The target is dodecin: MSNHTYRVTEIFGTSPDGVDQAIRNGISRASRTLRNLDWFEVTQVRGQITDGEIAHWQVGLKVGFRLEDAD

The starting binder is a nanobody of 124 residues: QVQLQESGGGLVQAGGSLKLSCTASGLVSLLLIMGWFRQIARKKREFVASIATGDGTTNYLDSVKGRFIISRDDAKNTLYLQMNSLKPEDTAVYYCAADEVYIAGVVRDDYDYWGQGTQVTVSS

Modelled complex:
Amino acid sequence: MSNHTYRVTEIFGTSPDGVDQAIRNGISRASRTLRNLDWFEVTQVRGQITDGEIAHWQVGLKVGFRLEDAD
Amino acid sequence: QVQLQESGGGLVQAGGSLKLSCTASGLVSLLLIMGWFRQIARKKREFVASIATGDGTTNYLDSVKGRFIISRDDAKNTLYLQMNSLKPEDTAVYYCAADEVYIAGVVRDDYDYWGQGTQVTVSS
């Protein structure tokens, strides 16, 4: 018996250190709250511009996690 | 990289009101969610209210809905908690908190940034 039910939630993360760090921040925090994180999909990348410079990155993600079966 | 400072606590009679403030400094543009938590002595810290900095989505502890209002002033980088119809059970140290990760539909308490707390005492 190997049926998997997935739930998807939206996560947003920020970082001044790049898109990959913003993603890592989001996944790291989601892992503390959501069990069985399996995959993510980047839905948006945005940057905050201040005085002509990129101040930080904002990344939106869909994150899929597997619900545990009751056996 | 972010510092939070609360103010506005004090002593108030039951049925009264207080407005708490929390000023954020540093890299405040990193913050995607801000909130208020409270702690009664010898008990676990309890979620009170949160507001997402992007779309303004709010969440409240059920026992404070309709009495407490969370809001933000973006220009002043200040978070507020208007507390109305205060009851003795609202007595606690109130903490401002903020984080650089927002998870839709999830109430969290693992925020990165915390203030030092402000005491609210409601007497009967």

The site has three parts. A target strand runs from T9 to S15 and ends at P16, a helix presents N25, G26, R29, A30, R32 and T33, and further strands supply Q44, R46, H56 and Q58. The binder's CDR3 pairs with the first strand and reaches over the helix, while its CDR1 lies near target T14 and H56. Residues are numbered sequentially along each chain, without an antibody scheme.

All structures and binding outcomes here are computed, and none is measured. Each variant is compared with the parent, the best design so far. Swaps always refer to binder residues.

What happens when CDR3 takes Y102→I, I103→M, A104→S and R108→P together? Y102 and A104 pair backbones with target F12 and E10, I103 rests on target I11 and A30, and R108 sits near the like charge of target R29. Predicted affinity decreases sharply, and the variant has no reliable pose. The strand pairing may be disturbed, though no single swap can be blamed.

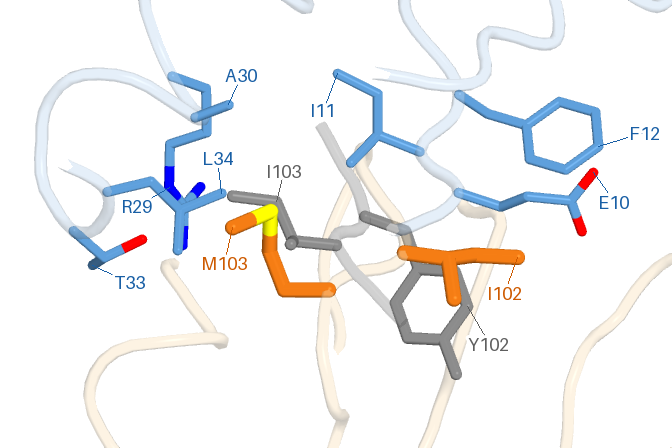
Binder I103→M and Y102→I near target I11, F12 and A30, with old side chains gray, new ones orange and target residues blue. These views use one predicted model apiece and draw its polar contacts as dashes; some don't hold up in repeat predictions, and the text doesn't count them.

How do L30→F and L32→V fare in CDR1? L30 lies against target T14, S15 and H56 and makes a backbone hydrogen bond to T14, while L32 covers target F12, G13 and T14. The result is a large decrease in predicted affinity, with no dependable placement. Both new residues are hydrophobic, so shape probably matters here as well.

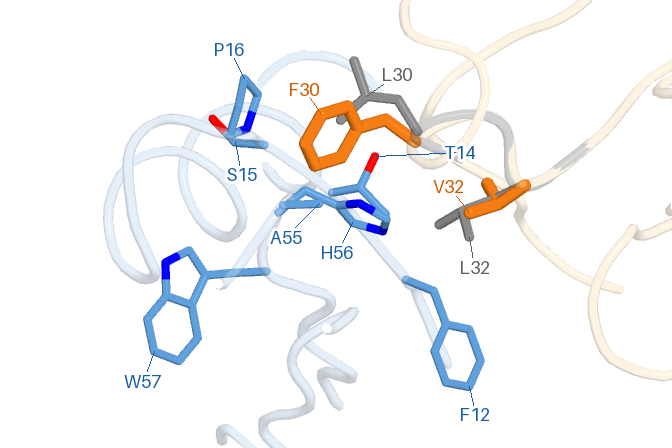
L30→F and L32→V, overlaid on the parent's pose, near target F12, T14 and H56.

What comes of L32→P, D99→E, Y102→Q and V106→I? L32 and Y102 both touch target F12, D99 forms a salt bridge with target R29, and V106 meets target T33. Predicted affinity decreases steeply, and the pose is uncertain. Removing nonpolar cover from F12 is one plausible cause among several.

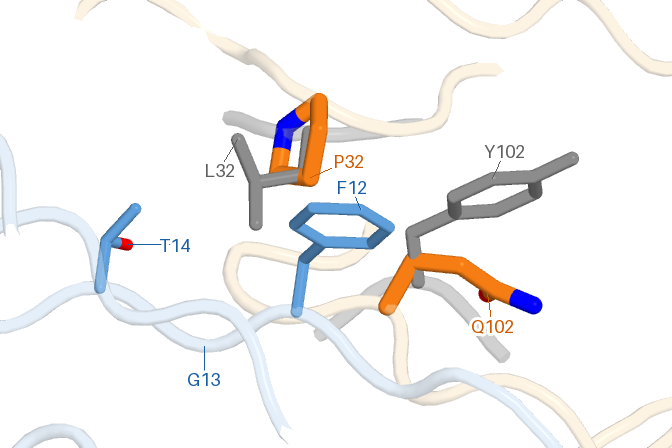
L32→P and Y102→Q, overlaid on the parent's pose, beside target F12, G13 and T14.

What if L30→G is paired with G54→F? L30 sits against target T14, S15 and H56, whereas G54, in CDR2, has no lasting target contact. Predicted affinity decreases, and no trustworthy pose emerges. Glycine gives up the leucine's packing and may loosen CDR1, but the phenylalanine could also contribute.

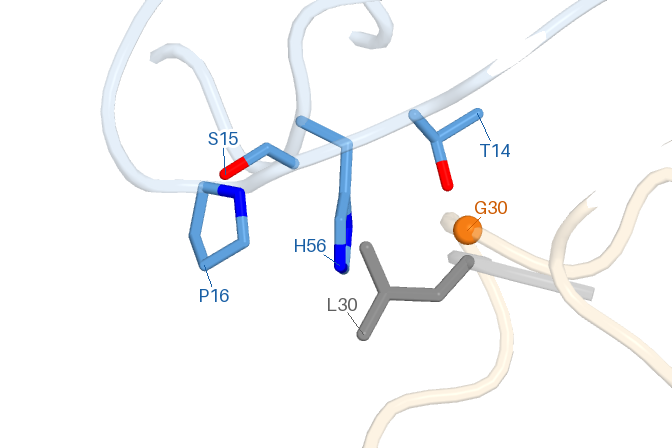
L30→G near target T14, S15, P16 and H56.

What does G54→K do alone? The glycine makes no consistent contact with the target. Predicted affinity stays about level, so the parent is kept. The lysine lies on target F12 and hydrogen-bonds to target Q44 and Q58, but its charge comes close to target R46. Repulsion may cancel what the new contacts offer.

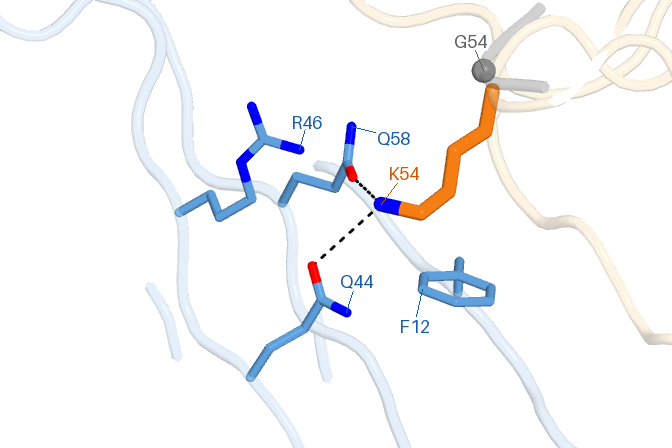
G54→K among target F12, Q44, R46 and Q58.

How does the binder respond to S29→T, L30→F, L32→H and D110→V? S29 hydrogen-bonds to target H56, the leucines line the target strand around T14, and D110 forms a salt bridge with target R32. Predicted affinity decreases greatly, and the model cannot settle on a placement. The swaps alter CDR1 and remove an acid from beside the helix, and either could be costly.

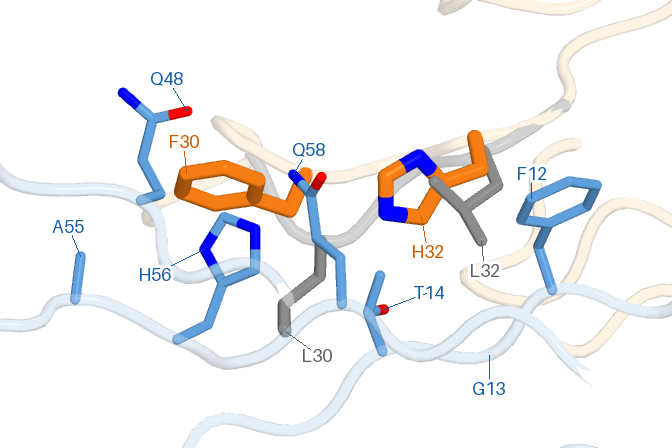
L30→F and L32→H, overlaid on the parent's pose, near target F12, T14 and H56.

What is the effect of A104→V by itself? The alanine's backbone hydrogen-bonds to target T9 and E10, and the residue also rests against E10. Predicted affinity increases, and this variant becomes the parent. Valine makes the same contacts, so these do not explain the gain. Its β-branched side chain favors an extended backbone, which may steady the strand pairing.

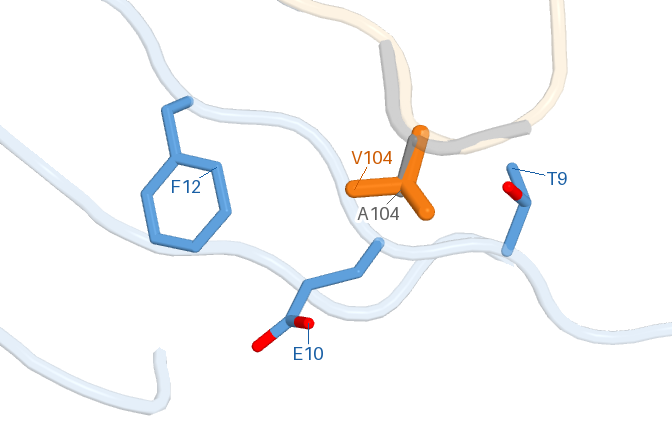
A104→V beside target T9, E10 and F12.

Where do L30→W, L32→H, E100→R and V106→L lead? In this parent, L30 touches target S15, P16 and H56, L32 covers target F12 to T14, and V106 touches target T33. E100 binds target T14 through its backbone and target R29 through its charge. A large decrease in predicted affinity follows, without a credible pose. The rings may fit CDR1 poorly and the arginine may repel R29, but their effects cannot be separated.

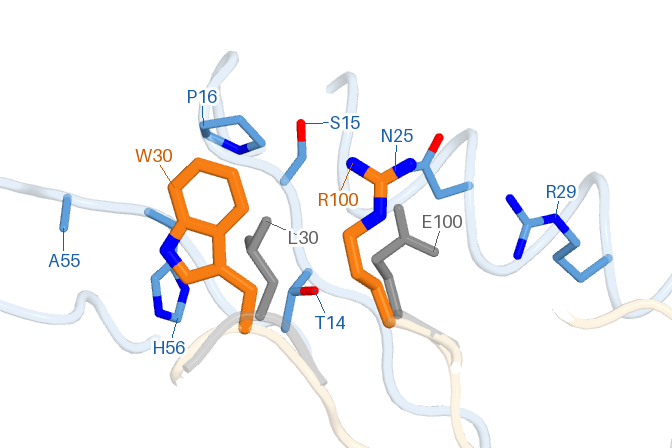
L30→W and E100→R, overlaid on the parent's pose, near target T14, P16, R29 and H56.

Does the extra methylene of D112→E matter? D112, in CDR3, forms a salt bridge with target R29. Predicted affinity decreases, and the parent stays. The glutamate only grazes R29, although binder D110 picks up a salt bridge and a backbone hydrogen bond to that arginine, and binder V104 now touches target F12. Since the charge is unchanged, the shorter aspartate probably places its carboxylate better.

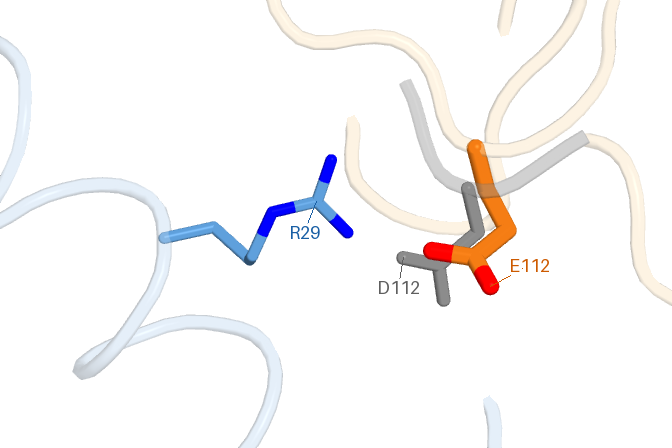
D112→E beside target R29.

What about L32→N with V104→A? L32 lies across target F12, G13 and T14, and V104 pairs with the target strand at T9 and E10. Here predicted affinity decreases sharply, and the pose becomes unreliable. This variant is simply the starting binder with N32, so the asparagine is the likely reason the pose is lost. A small polar amide seems a poor cover for the patch beside F12.

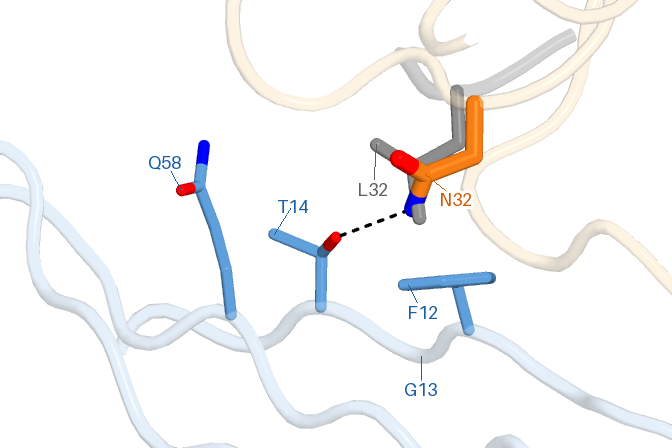
L32→N near target F12, G13, T14 and Q58.

How do S29→E, G54→R, E100→L and R108→L act together? S29 hydrogen-bonds to target H56 and G54 has no regular partner. E100 bonds to target T14 and R29, while R108 sits near that same arginine. Predicted affinity decreases. E29 still touches H56 but lacks the hydrogen bonds, and L100 keeps the backbone bonds to T14 but has no salt bridge. R54 reaches target F12, Q44 and Q58, close to R46, and L108 settles on target R29 and T33. The lost polar contacts may outweigh the additions, though no swap is isolated.

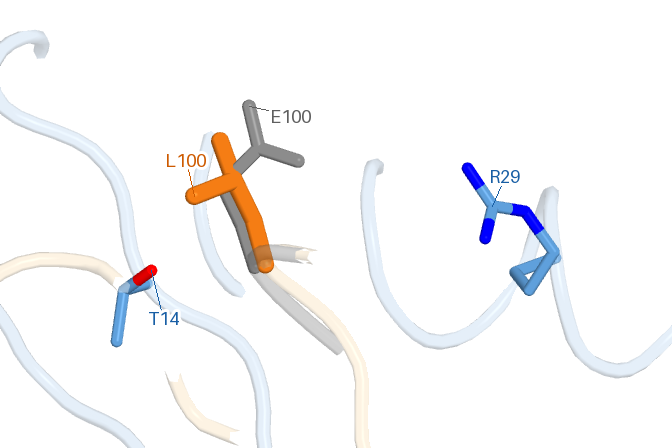
E100→L near target T14 and R29.

What follows from L30→T and V104→S? L30 nestles against target S15, P16 and H56, and V104 lies along target T9 and E10. Predicted affinity decreases by a wide margin, with no well-defined pose. Both residues become smaller and more polar, which could weaken both ends of the contact with the target strand.

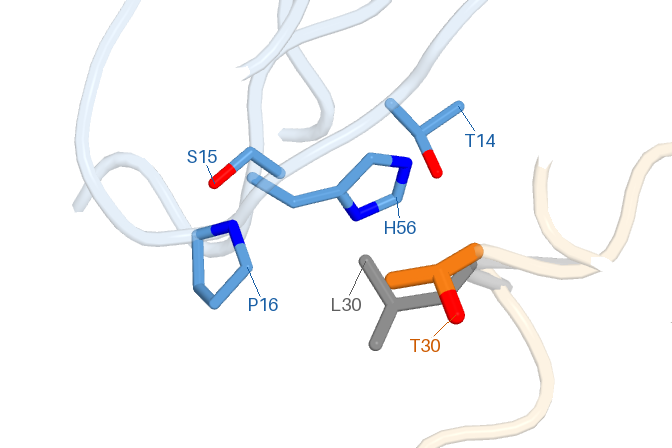
L30→T near target T14, S15, P16 and H56.

What results from S29→P, G56→D, V104→K and R108→P? S29 bonds to target H56, the binder's G56 in CDR2 has no stable contact, V104 pairs with target E10, and R108 neighbors target R29. The decrease in predicted affinity is large, and the binder's position is left in doubt. Lysine may support the strand pairing less well than valine, or a proline may distort a loop, but there are no dependable contacts to tell us.

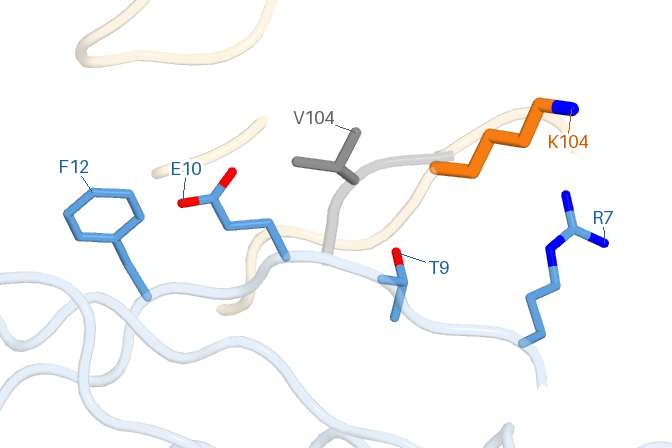
V104→K near target R7, T9, E10 and F12.

How does CDR1 take S29→L and L30→N? Both original residues touch target H56, and L30 also reaches target T14, S15 and P16. Predicted affinity decreases steeply, and no convincing pose is found. Every replacement of L30 has now accompanied a loss, which suggests that leucine fits well, although it is never swapped alone.

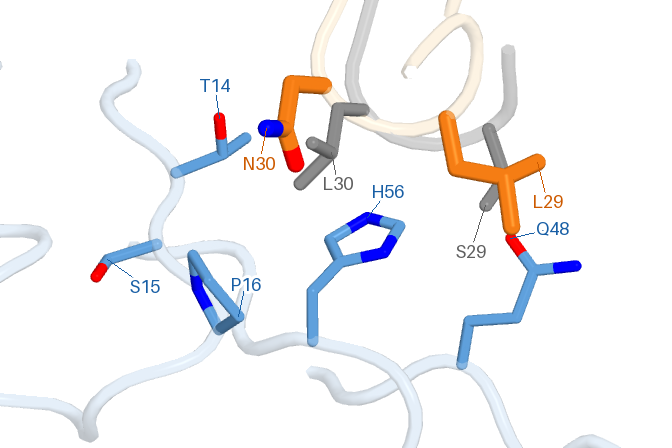
L30→N and S29→L near target T14, P16, Q48 and H56.

What happens when G54→K comes with Y102→W? G54 has no persistent contact, and in this parent Y102 holds target F12 only through a backbone hydrogen bond. Predicted affinity increases, and both swaps are carried forward. W102 keeps that bond and adds packing against F12, which binder K54 and V104 also touch. K54 hydrogen-bonds to target Q58 and sits near target R46. Because G54→K alone made little difference earlier, the larger aromatic ring is a plausible source of the gain, but it is not tested separately.

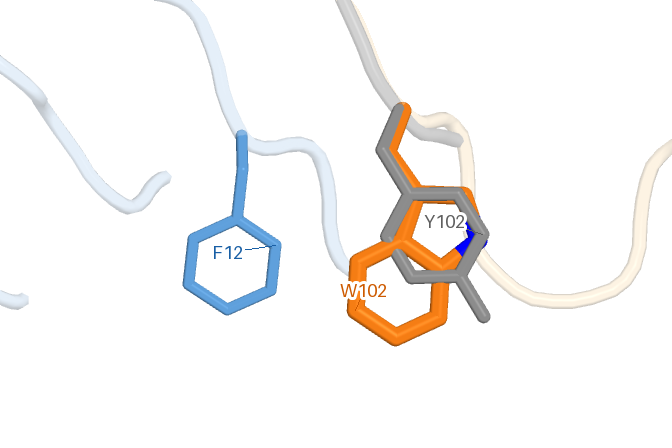
Y102→W beside target F12.

What do S29→P, E100→K, R108→Y and Y111→K do as a set? S29 touches target Q48 and bonds to target H56, E100 bonds to target T14 and R29, R108 lies near R29, and Y111 has no sustained contact. Predicted affinity increases, making this variant the parent.

Y108 now lies against target R29, and K100 keeps the backbone bonds to target T14 without the salt bridge. P29 only brushes target H56, as K111 does R29. Binder D110 gains a salt bridge and a backbone hydrogen bond to R29, and binder I103 reaches target T33, while V106 leaves T33 and L30 stops packing against T14. Trading a like charge for an aromatic ring beside R29 may help, but the credit belongs to the set. Evidently the S29 hydrogen bonds and the E100 salt bridge can be spared in this context.

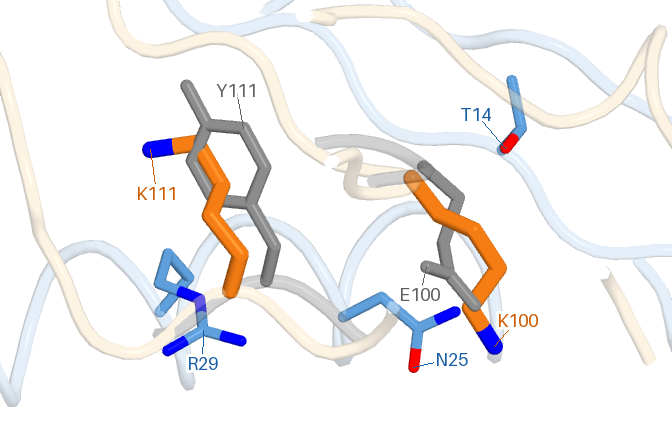
E100→K and Y111→K near target T14, N25 and R29.

What is the outcome of L32→R, W102→A, I103→N and D110→E? L32 and W102 cover target F12, I103 touches target I11, R29, A30 and T33, and D110 bridges to target R29 and R32. Predicted affinity decreases greatly, and the pose is unresolved. The likely cause is the loss of hydrophobic packing on both strand and helix, perhaps compounded by the longer acid.

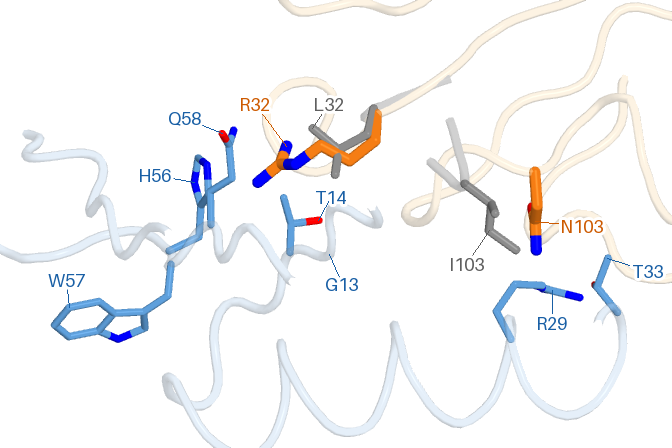
I103→N and L32→R, overlaid on the parent's pose, near target G13, T14, R29 and T33.

The best design carries S29→P, G54→K, E100→K, Y102→W, A104→V, R108→Y and Y111→K. Its predicted affinity is far higher than that of the starting binder, and its modelled interface is moderately confident.

Its sequence is: QVQLQESGGGLVQAGGSLKLSCTASGLVPLLLIMGWFRQIARKKREFVASIATKDGTTNYLDSVKGRFIISRDDAKNTLYLQMNSLKPEDTAVYYCAADKVWIVGVVYDDKDYWGQGTQVTVSS

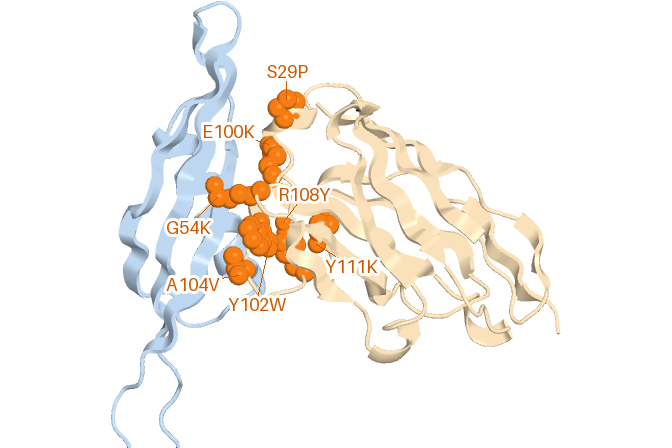
The whole final complex, with the target pale blue, the binder pale orange and side chains that differ from the start as orange spheres.

Against this target, the predictions favor a CDR3 whose positions 100, 102 and 104 pair backbones with target T14, F12 and E10, with strand-friendly valine at 104. They favor nonpolar cover around target F12, from leucine at 32 and a large aromatic at 102, with the lysine at 54 tolerated alongside. Leucine at 30 sits against target P16 and H56, while hydrophobic V101 and I103 meet the helix. For target R29 and R32, the favored arrangement has aspartates at binder positions 99, 110 and 112, and tyrosine at 108. Positions 29 and 100 allow more varied side chains.

The predictions argue against a polar replacement for L32 and against lengthening D112. Less firmly, because those swaps come in groups, they discourage replacing L30 or putting small or polar residues at positions 102 to 104.